Nanobody substitutions against a nuclear transport factor 2 family protein

One glutamate stands out at this site, an acidic side chain in the company of phenylalanines, a cysteine and a valine. It belongs to our target, a nuclear transport factor 2 family protein from the Terrabacteria group, and our binder is a nanobody. Every structure and binding effect described here is a computational prediction, not a measurement.

The target sequence: MAASERRRIARESYLAFAAGGRSFFEERLGEGFSFSSPADPQLDRDGWFERCWPAAGRGQEFEFVRLLETGDEVIVTYEIRRPDGSGARNTEVLTFDDEDMFVSTEVYFGWELT

The starting nanobody: EVQLVESGGGLVQAGGSLRLSCAASGRTLSIYLIGWFRQAPGKERTFVARIRWSDGSTYYADSVKGRFTISRDNAKNTVYLQMNSLKPEDTAIYYCAAPRVLDPYSYYAYWGQGTQVTVSS

Predicted complex (target, then binder):
Amino acid sequence: MAASERRRIARESYLAFAAGGRSFFEERLGEGFSFSSPADPQLDRDGWFERCWPAAGRGQEFEFVRLLETGDEVIVTYEIRRPDGSGARNTEVLTFDDEDMFVSTEVYFGWELT
Amino acid sequence: EVQLVESGGGLVQAGGSLRLSCAASGRTLSIYLIGWFRQAPGKERTFVARIRWSDGSTYYADSVKGRFTISRDNAKNTVYLQMNSLKPEDTAIYYCAAPRVLDPYSYYAYWGQGTQVTVSS
């Protein structure tokens, strides 16, 4: 059975973010990439690098609860943990184009982990 | 919309003590926790300690465990960092910060201006 390429890329994106692997995002975020979260409701590609990238490579750890592919989307629920002991459980919806480039990310805040 | 102001820094001899304060203002009801970070000359900012607003739970970097104590005064919206048994390597600018814990893309969103701590031998 062929493994889902989009689910693999989605998982890799969180690991690359945690590792500070900027080249992954330079290669895979499409020109029209958009990003939305409660904190930053509308960023383009340059905005994502300006506002979000500074959080990368800070020793955070991701544990995946679900990675569900449906059409051109992957729905990711994860738990993030940080070196200061804080954590959160969130869901993100990642949308891909026909070349498996990221078209958009939507972030849905969940709750704080104890 | 949350503002943080540190105070209490200064010059102290090795083995001495100092207490830092972090006063929060603005939308303080949205604060989940406050942390202390420090930055020595020519180095990156590193984590020191944090306290959770809801239950008072604390967490410390290994380098300060047993010497530093973080505490809070909810009535004054103020967090304290009691620093005992100070060493020259504790010399740094100390910052307090408050995160948006839920946001994986904006870790600590609110930062104070910093207060200098200098520990002489």

Numbering runs sequentially along each chain, with no antibody scheme. That glutamate is the target's Glu92, and it meets Tyr105 in the nanobody's CDR3 loop. Elsewhere the target offers Phe109, Trp111 and Glu112 on a strand, and Arg82 just ahead of a loop carrying Asp84. Substitutions are always in the nanobody, and each mutant is built from and compared with the current lead, initially the starting design.

1. With D103M, in CDR3, predicted affinity falls. Asp103 lies against the target's Phe109, and its backbone hydrogen-bonds to the target's Arg82. It also sits near a like charge, the target's Asp40. Methionine would remove that repulsion, yet the mutant has no reliable modelled placement, so we cannot see what goes wrong. Aspartate stays.

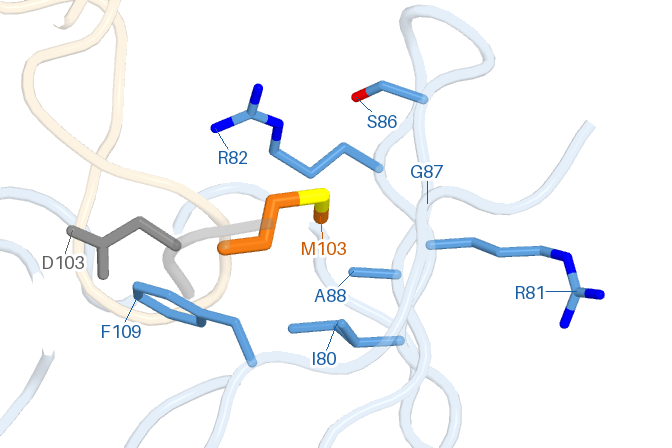
D103M near target residues Arg82, Ala88 and Phe109, with the old side chain gray, the new one orange and the target's residues blue. Throughout, dashed lines are the polar contacts of just the one model drawn; a bond that most other predictions lack is treated as absent in the text.

2. L102F, one position earlier, is expected to hurt. Leu102 rests against the target's Phe109, Trp111 and Glu112, with a backbone hydrogen bond to its Asn90. The mutant's binding mode is uncertain, but a rigid ring may fit this surface less well than leucine's branched chain. We keep leucine.

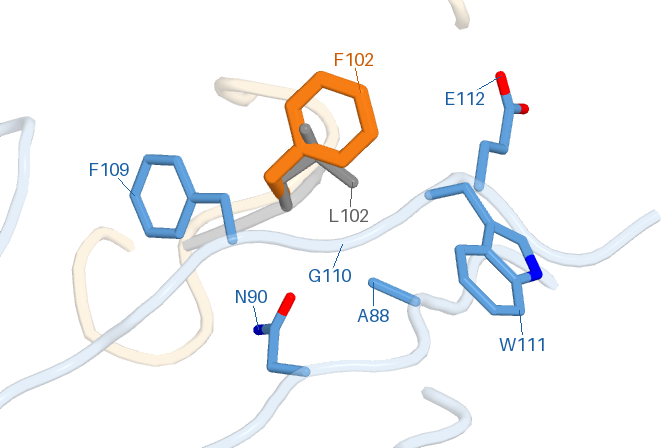
L102F with target residues Asn90, Phe109, Trp111 and Glu112.

3. For Y105Q, predicted affinity is far lower. Tyr105 nestles among the target's Phe17, Phe35, Cys52 and Val107 and hydrogen-bonds to its Glu92. Glutamine can donate a hydrogen bond but has no ring to fill a largely nonpolar pocket, which may be why no dependable complex emerges. The lead is unchanged.

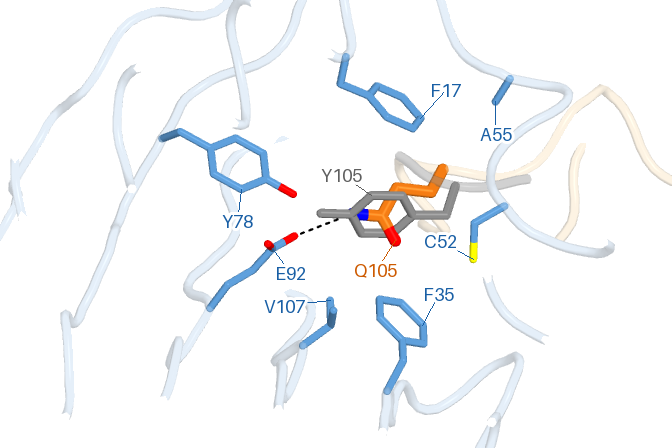
Y105Q with target residues Phe17, Phe35, Cys52, Glu92 and Val107.

4. Y105I is predicted to be severely damaging. Isoleucine offers nonpolar surface, but it is shorter than tyrosine and cannot hydrogen-bond to the target's Glu92. The placement is again uncertain, and we can only infer that hydrophobicity alone is not enough. Tyrosine remains.

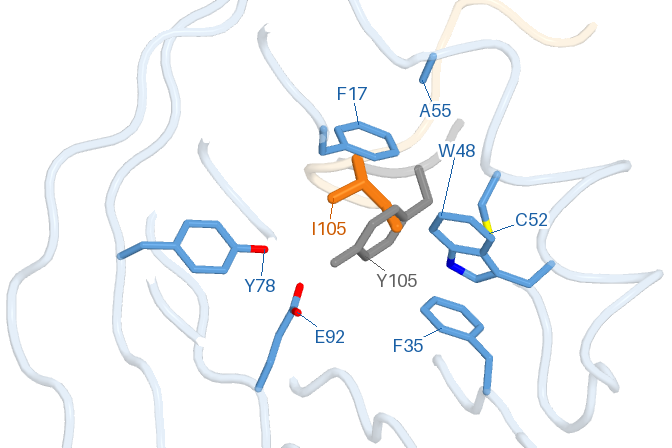
Y105I with target residues Phe17, Phe35, Trp48 and Glu92.

5. Y32K, in CDR1, is computed to be favorable. Tyr32 only grazes the target's Glu112, while lysine lies against it, plausibly helped by its opposite charge. Meanwhile the nanobody's Arg50 gains packing on the target's Asp84, and its Tyr107 leaves the target's Arg82. This mutant becomes the current lead.

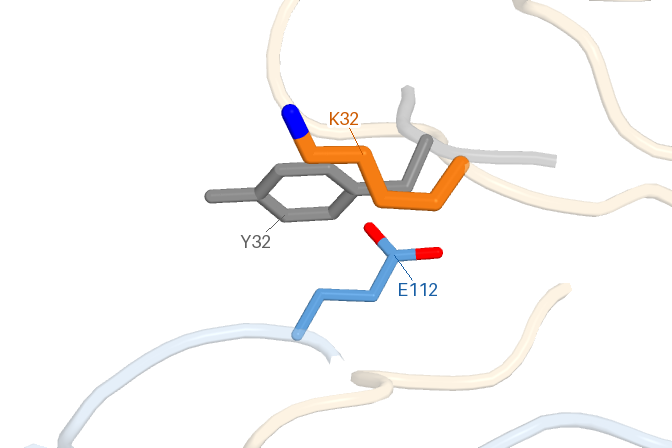
Y32K with the target's Glu112.

6. With Y107F, in CDR3, predicted affinity is lower. In the current lead, Tyr107 leans on the target's Ala55 and Arg58, which phenylalanine only brushes. The nanobody also loses the hydrogen bond from Tyr108 to the target's Asp84 and the contact of Pro104 with the target's Tyr78. A new salt bridge from Lys32 to the target's Glu112 apparently cannot compensate, and the substitution is set aside.

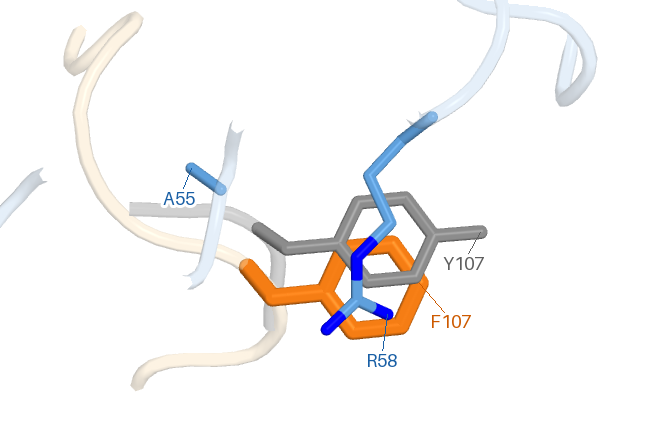
Y107F with target residues Ala55 and Arg58.

7. V101L, also in CDR3, is computed to be unfavorable. Val101 touches the target's Ser86 and Glu112, and its backbone hydrogen-bonds to the target's Arg82. Leucine keeps no lasting contact with the target, suggesting that the longer side chain shifts how the loop sits. The lead keeps valine.

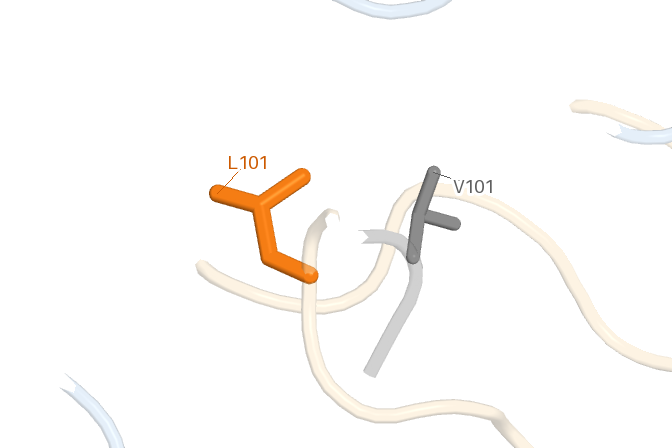
V101L, with the old binder laid onto the new pose and no target residue close enough to draw.

8. We combine P99Q and Y107F, both in CDR3, and predicted affinity rises. Pro99 has no persistent target contact, whereas glutamine lies along the target's Arg82 and hydrogen-bonds to both Arg82 and Asp84. An amide suits that pair, since it can accept from arginine and donate to aspartate. Phe107 now holds on to the target's Ala55 and Arg58, and the nanobody's Tyr59 reaches the target's Gly85. Since Y107F alone is unfavorable, glutamine probably supplies the gain, though it is not tested alone. Both substitutions carry forward.

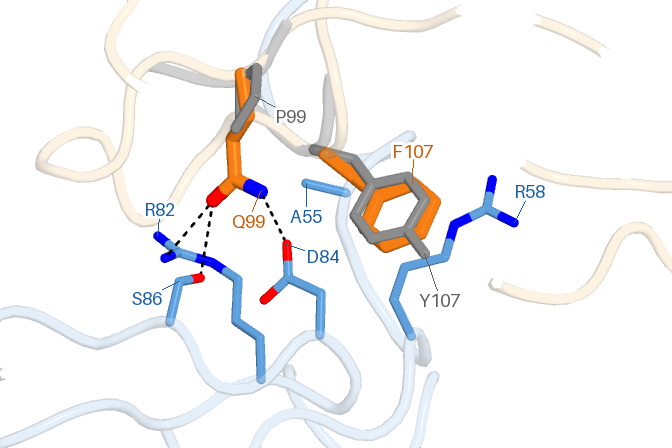
P99Q and Y107F with target residues Ala55, Arg58, Arg82 and Asp84.

9. On this new lead, V101L is expected to hurt. Leucine retains the contact with the target's Glu112, but gives up valine's contact with its Ser86 and the backbone hydrogen bond to its Arg82. The extra carbon seems to buy nothing here, so valine stays.

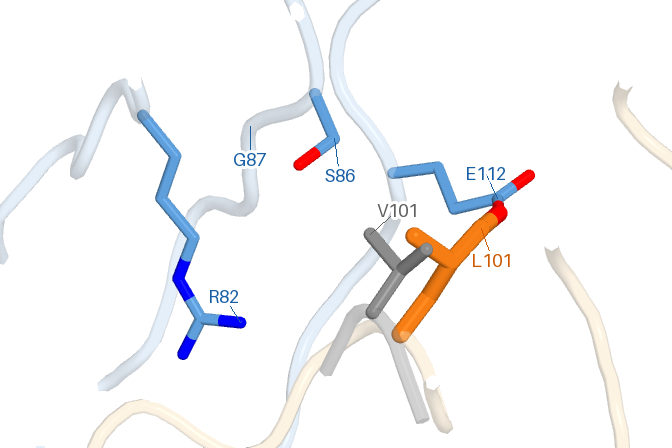
V101L with target residues Arg82, Ser86 and Glu112.

10. R50N, in CDR2, is predicted to be advantageous. Arginine and asparagine both hydrogen-bond to the backbone of the target's Asp84, so the contacts do not explain the gain. A bond to the backbone needs no positive charge, and a short amide may make it with less flexibility to lose. Asn50 joins the current lead.

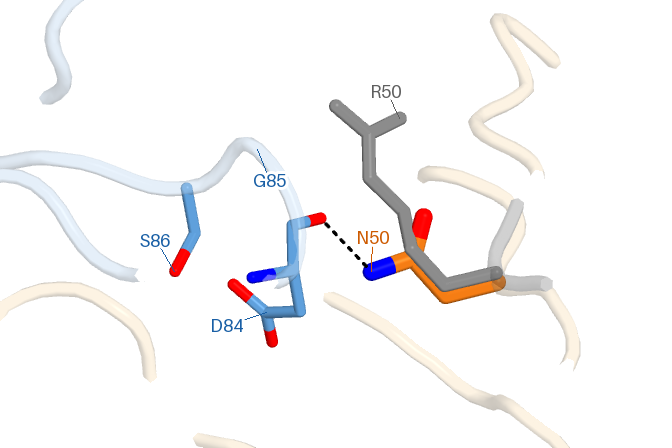
R50N with target residues Asp84, Gly85 and Ser86.

11. With V101L added to the lead carrying Asn50, predicted affinity falls. Leucine now meets the target's Phe109, while valine's contacts with its Arg82, Ser86 and Glu112 disappear. The nonpolar contact apparently does not repay those losses, and the lead stands.

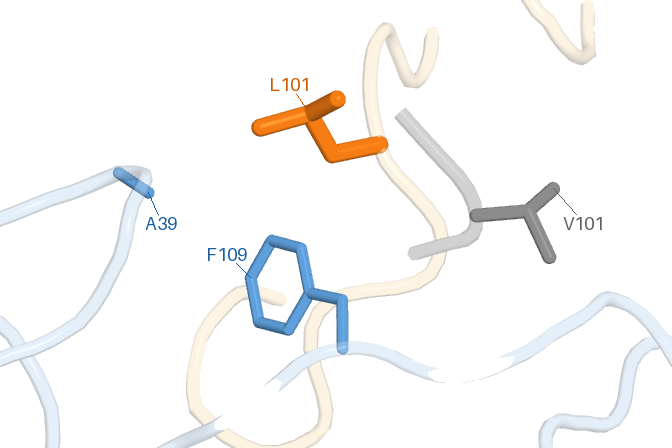
V101L, with the old binder laid onto the new pose, near target residues Ala39 and Phe109.

12. For K32Y together with V101L, predicted affinity is higher. Lys32 by now only skims the target's Glu112, and the restored tyrosine has no steady target contact. Leu101 keeps the contact with Glu112 but loses those with the target's Arg82 and Ser86. The gains appear elsewhere in the nanobody: Asn50 bonds further to the target's Asp84, Arg52 packs against Glu112, and Arg100 hydrogen-bonds to the backbone of the target's Pro38. The nanobody's Asp103 also moves clear of the target's Asp40, although Pro104 leaves the target's Tyr78. Leucine alone is unfavorable on the same lead, so the pair may reseat the loop together, or the tyrosine may be responsible. We carry both forward.

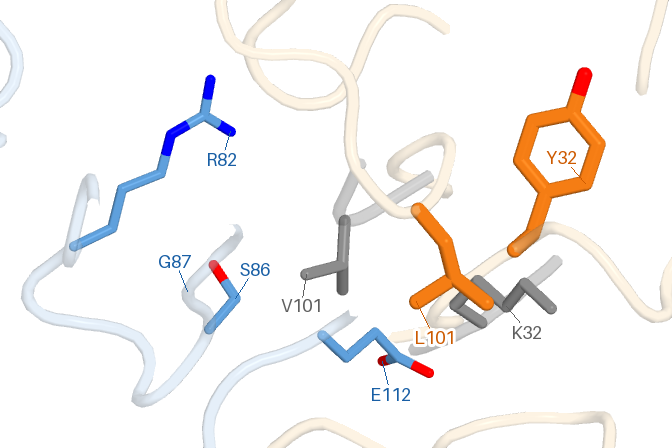
K32Y and V101L with target residues Arg82, Ser86 and Glu112.

13. The CDR3 pair L101A and L102W is computed to be strongly unfavorable. Ala101 no longer reaches the target's Glu112. Trp102 keeps leucine's contacts with the target's Ala88 and Glu112, but loses Phe109, Trp111 and the backbone hydrogen bond to Asn90. The nanobody's Arg100 also lets go of the target's Pro38 and Ala39. We cannot divide the blame, although trouble with a bulky ring would agree with L102F. Both leucines stay.

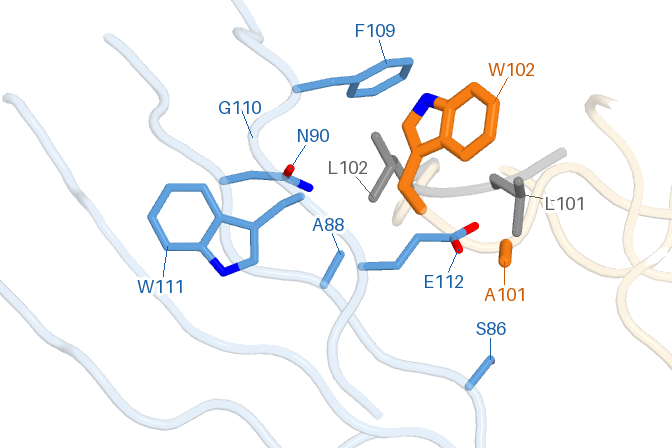
L101A and L102W with target residues Ala88, Asn90, Phe109, Trp111 and Glu112.

14. With Y108L, late in CDR3, predicted affinity falls sharply. Tyr108 both lies against the target's Asp84 and hydrogen-bonds to it. Leucine has nothing polar to offer a carboxylate, a plausible cause, although the mutant cannot be placed with confidence. We retain tyrosine.

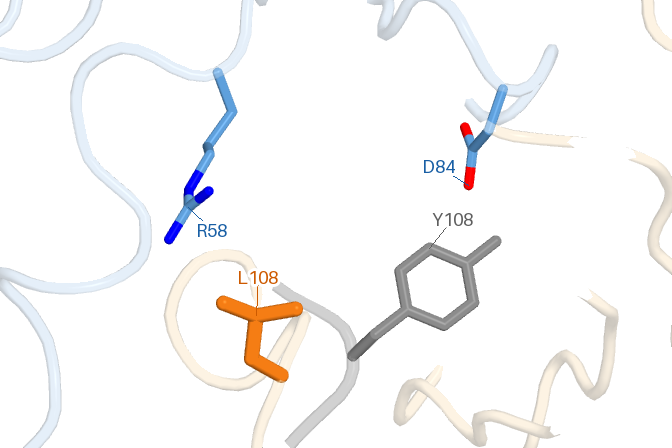
Y108L, laid onto the earlier design's pose, with target residues Arg58 and Asp84.

15. R100I, in CDR3, is expected to hurt badly. Arg100 hydrogen-bonds to the backbone of the target's Pro38 and rests on its Ala39. Isoleucine cannot make that bond and scarcely reaches Ala39. The nanobody's Asp103 is also back near the target's Asp40, so arginine may help keep those like charges apart. It stays in the lead.

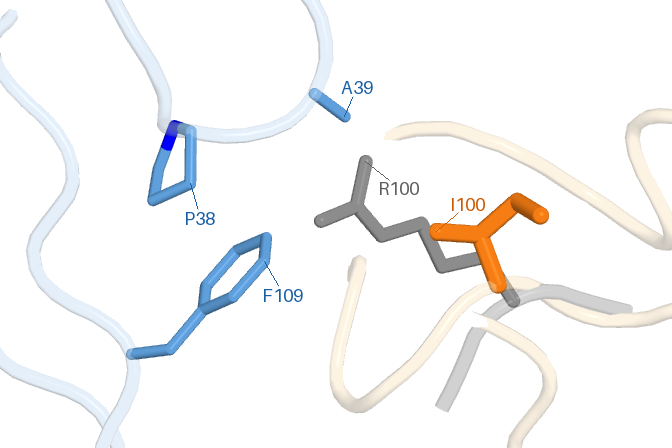
R100I with target residues Pro38, Ala39 and Phe109.

16. For Y105L, predicted affinity is much lower. Leucine still touches the target's Phe17, Phe35 and Cys52, but loses Val107 and all contact with Glu92, including the hydrogen bond. The nanobody's Leu102 slips off the target's Ala88, and its Asp103 approaches the target's Asp40. As with glutamine and isoleucine, supplying only part of tyrosine's chemistry seems insufficient. The lead holds.

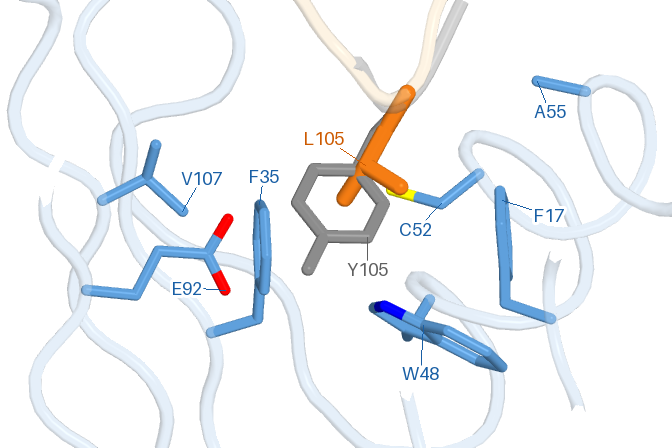
Y105L with target residues Phe17, Phe35, Cys52, Glu92 and Val107.

17. D103F is predicted to be highly damaging. Asp103 still touches the target's Phe109 and bonds through its backbone to the target's Arg82. A ring might seem a natural partner for Phe109, but no trustworthy complex results. Taken with methionine, this suggests that the loop needs a small or polar residue here, perhaps to hold its shape. Aspartate is kept.

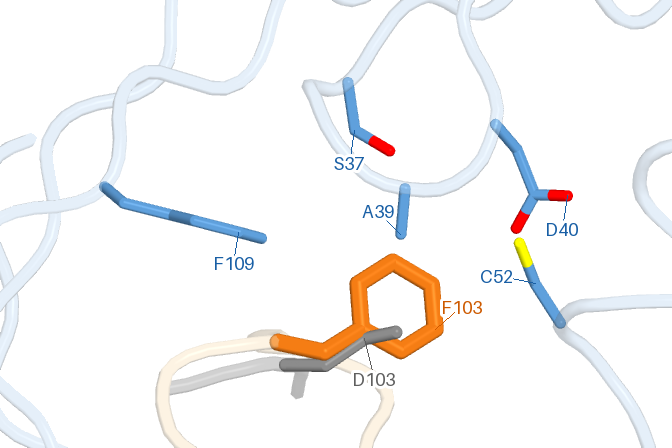
D103F with target residues Ala39, Asp40, Cys52 and Phe109.

The best design overall is mutant 12, which carries R50N, P99Q, V101L and Y107F, with position 32 back to tyrosine. Its interface is modelled with confidence, and its predicted affinity is far higher than that of the starting design.

The final nanobody: EVQLVESGGGLVQAGGSLRLSCAASGRTLSIYLIGWFRQAPGKERTFVANIRWSDGSTYYADSVKGRFTISRDNAKNTVYLQMNSLKPEDTAIYYCAAQRLLDPYSFYAYWGQGTQVTVSS

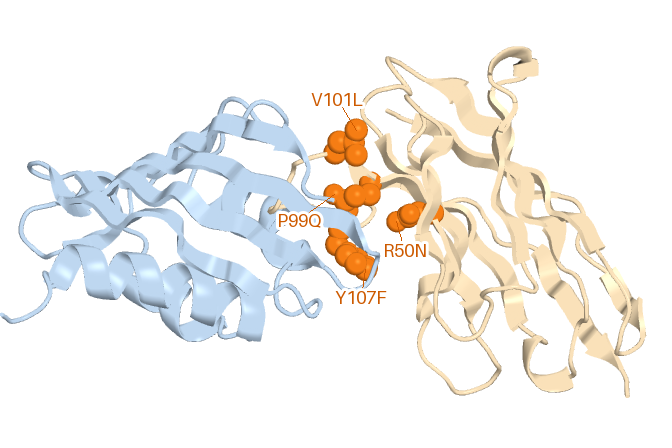
The whole final complex, with the target pale blue, the binder pale orange and the side chains that differ from the start as orange spheres.

So what does this target want? The predictions favor an interface carried mainly by CDR3. The nanobody's Tyr105 provides a ring for the target's Phe17, Phe35, Cys52 and Val107, and a hydroxyl for its Glu92. Leucine suits nanobody position 102, against the target's Phe109 and Trp111, and arginine suits position 100, reaching the backbone of the target's Pro38.

Around the target's Arg82 and Asp84, the predictions favor hydrogen-bonding partners. The nanobody's Gln99 and the backbone of Asp103, Pro104 and Ser106 engage Arg82, while its Asn50 and Tyr108 engage Asp84. Its Arg52 answers the target's Glu112 with a salt bridge.

They disfavor glutamine or aliphatic side chains at nanobody position 105, bulky rings at 102, large nonpolar residues at 103, and nonpolar replacements at 100 and 108. Leu101 and Phe107 are predicted to be advantageous only alongside another substitution, so judge each in the company of the residues around it.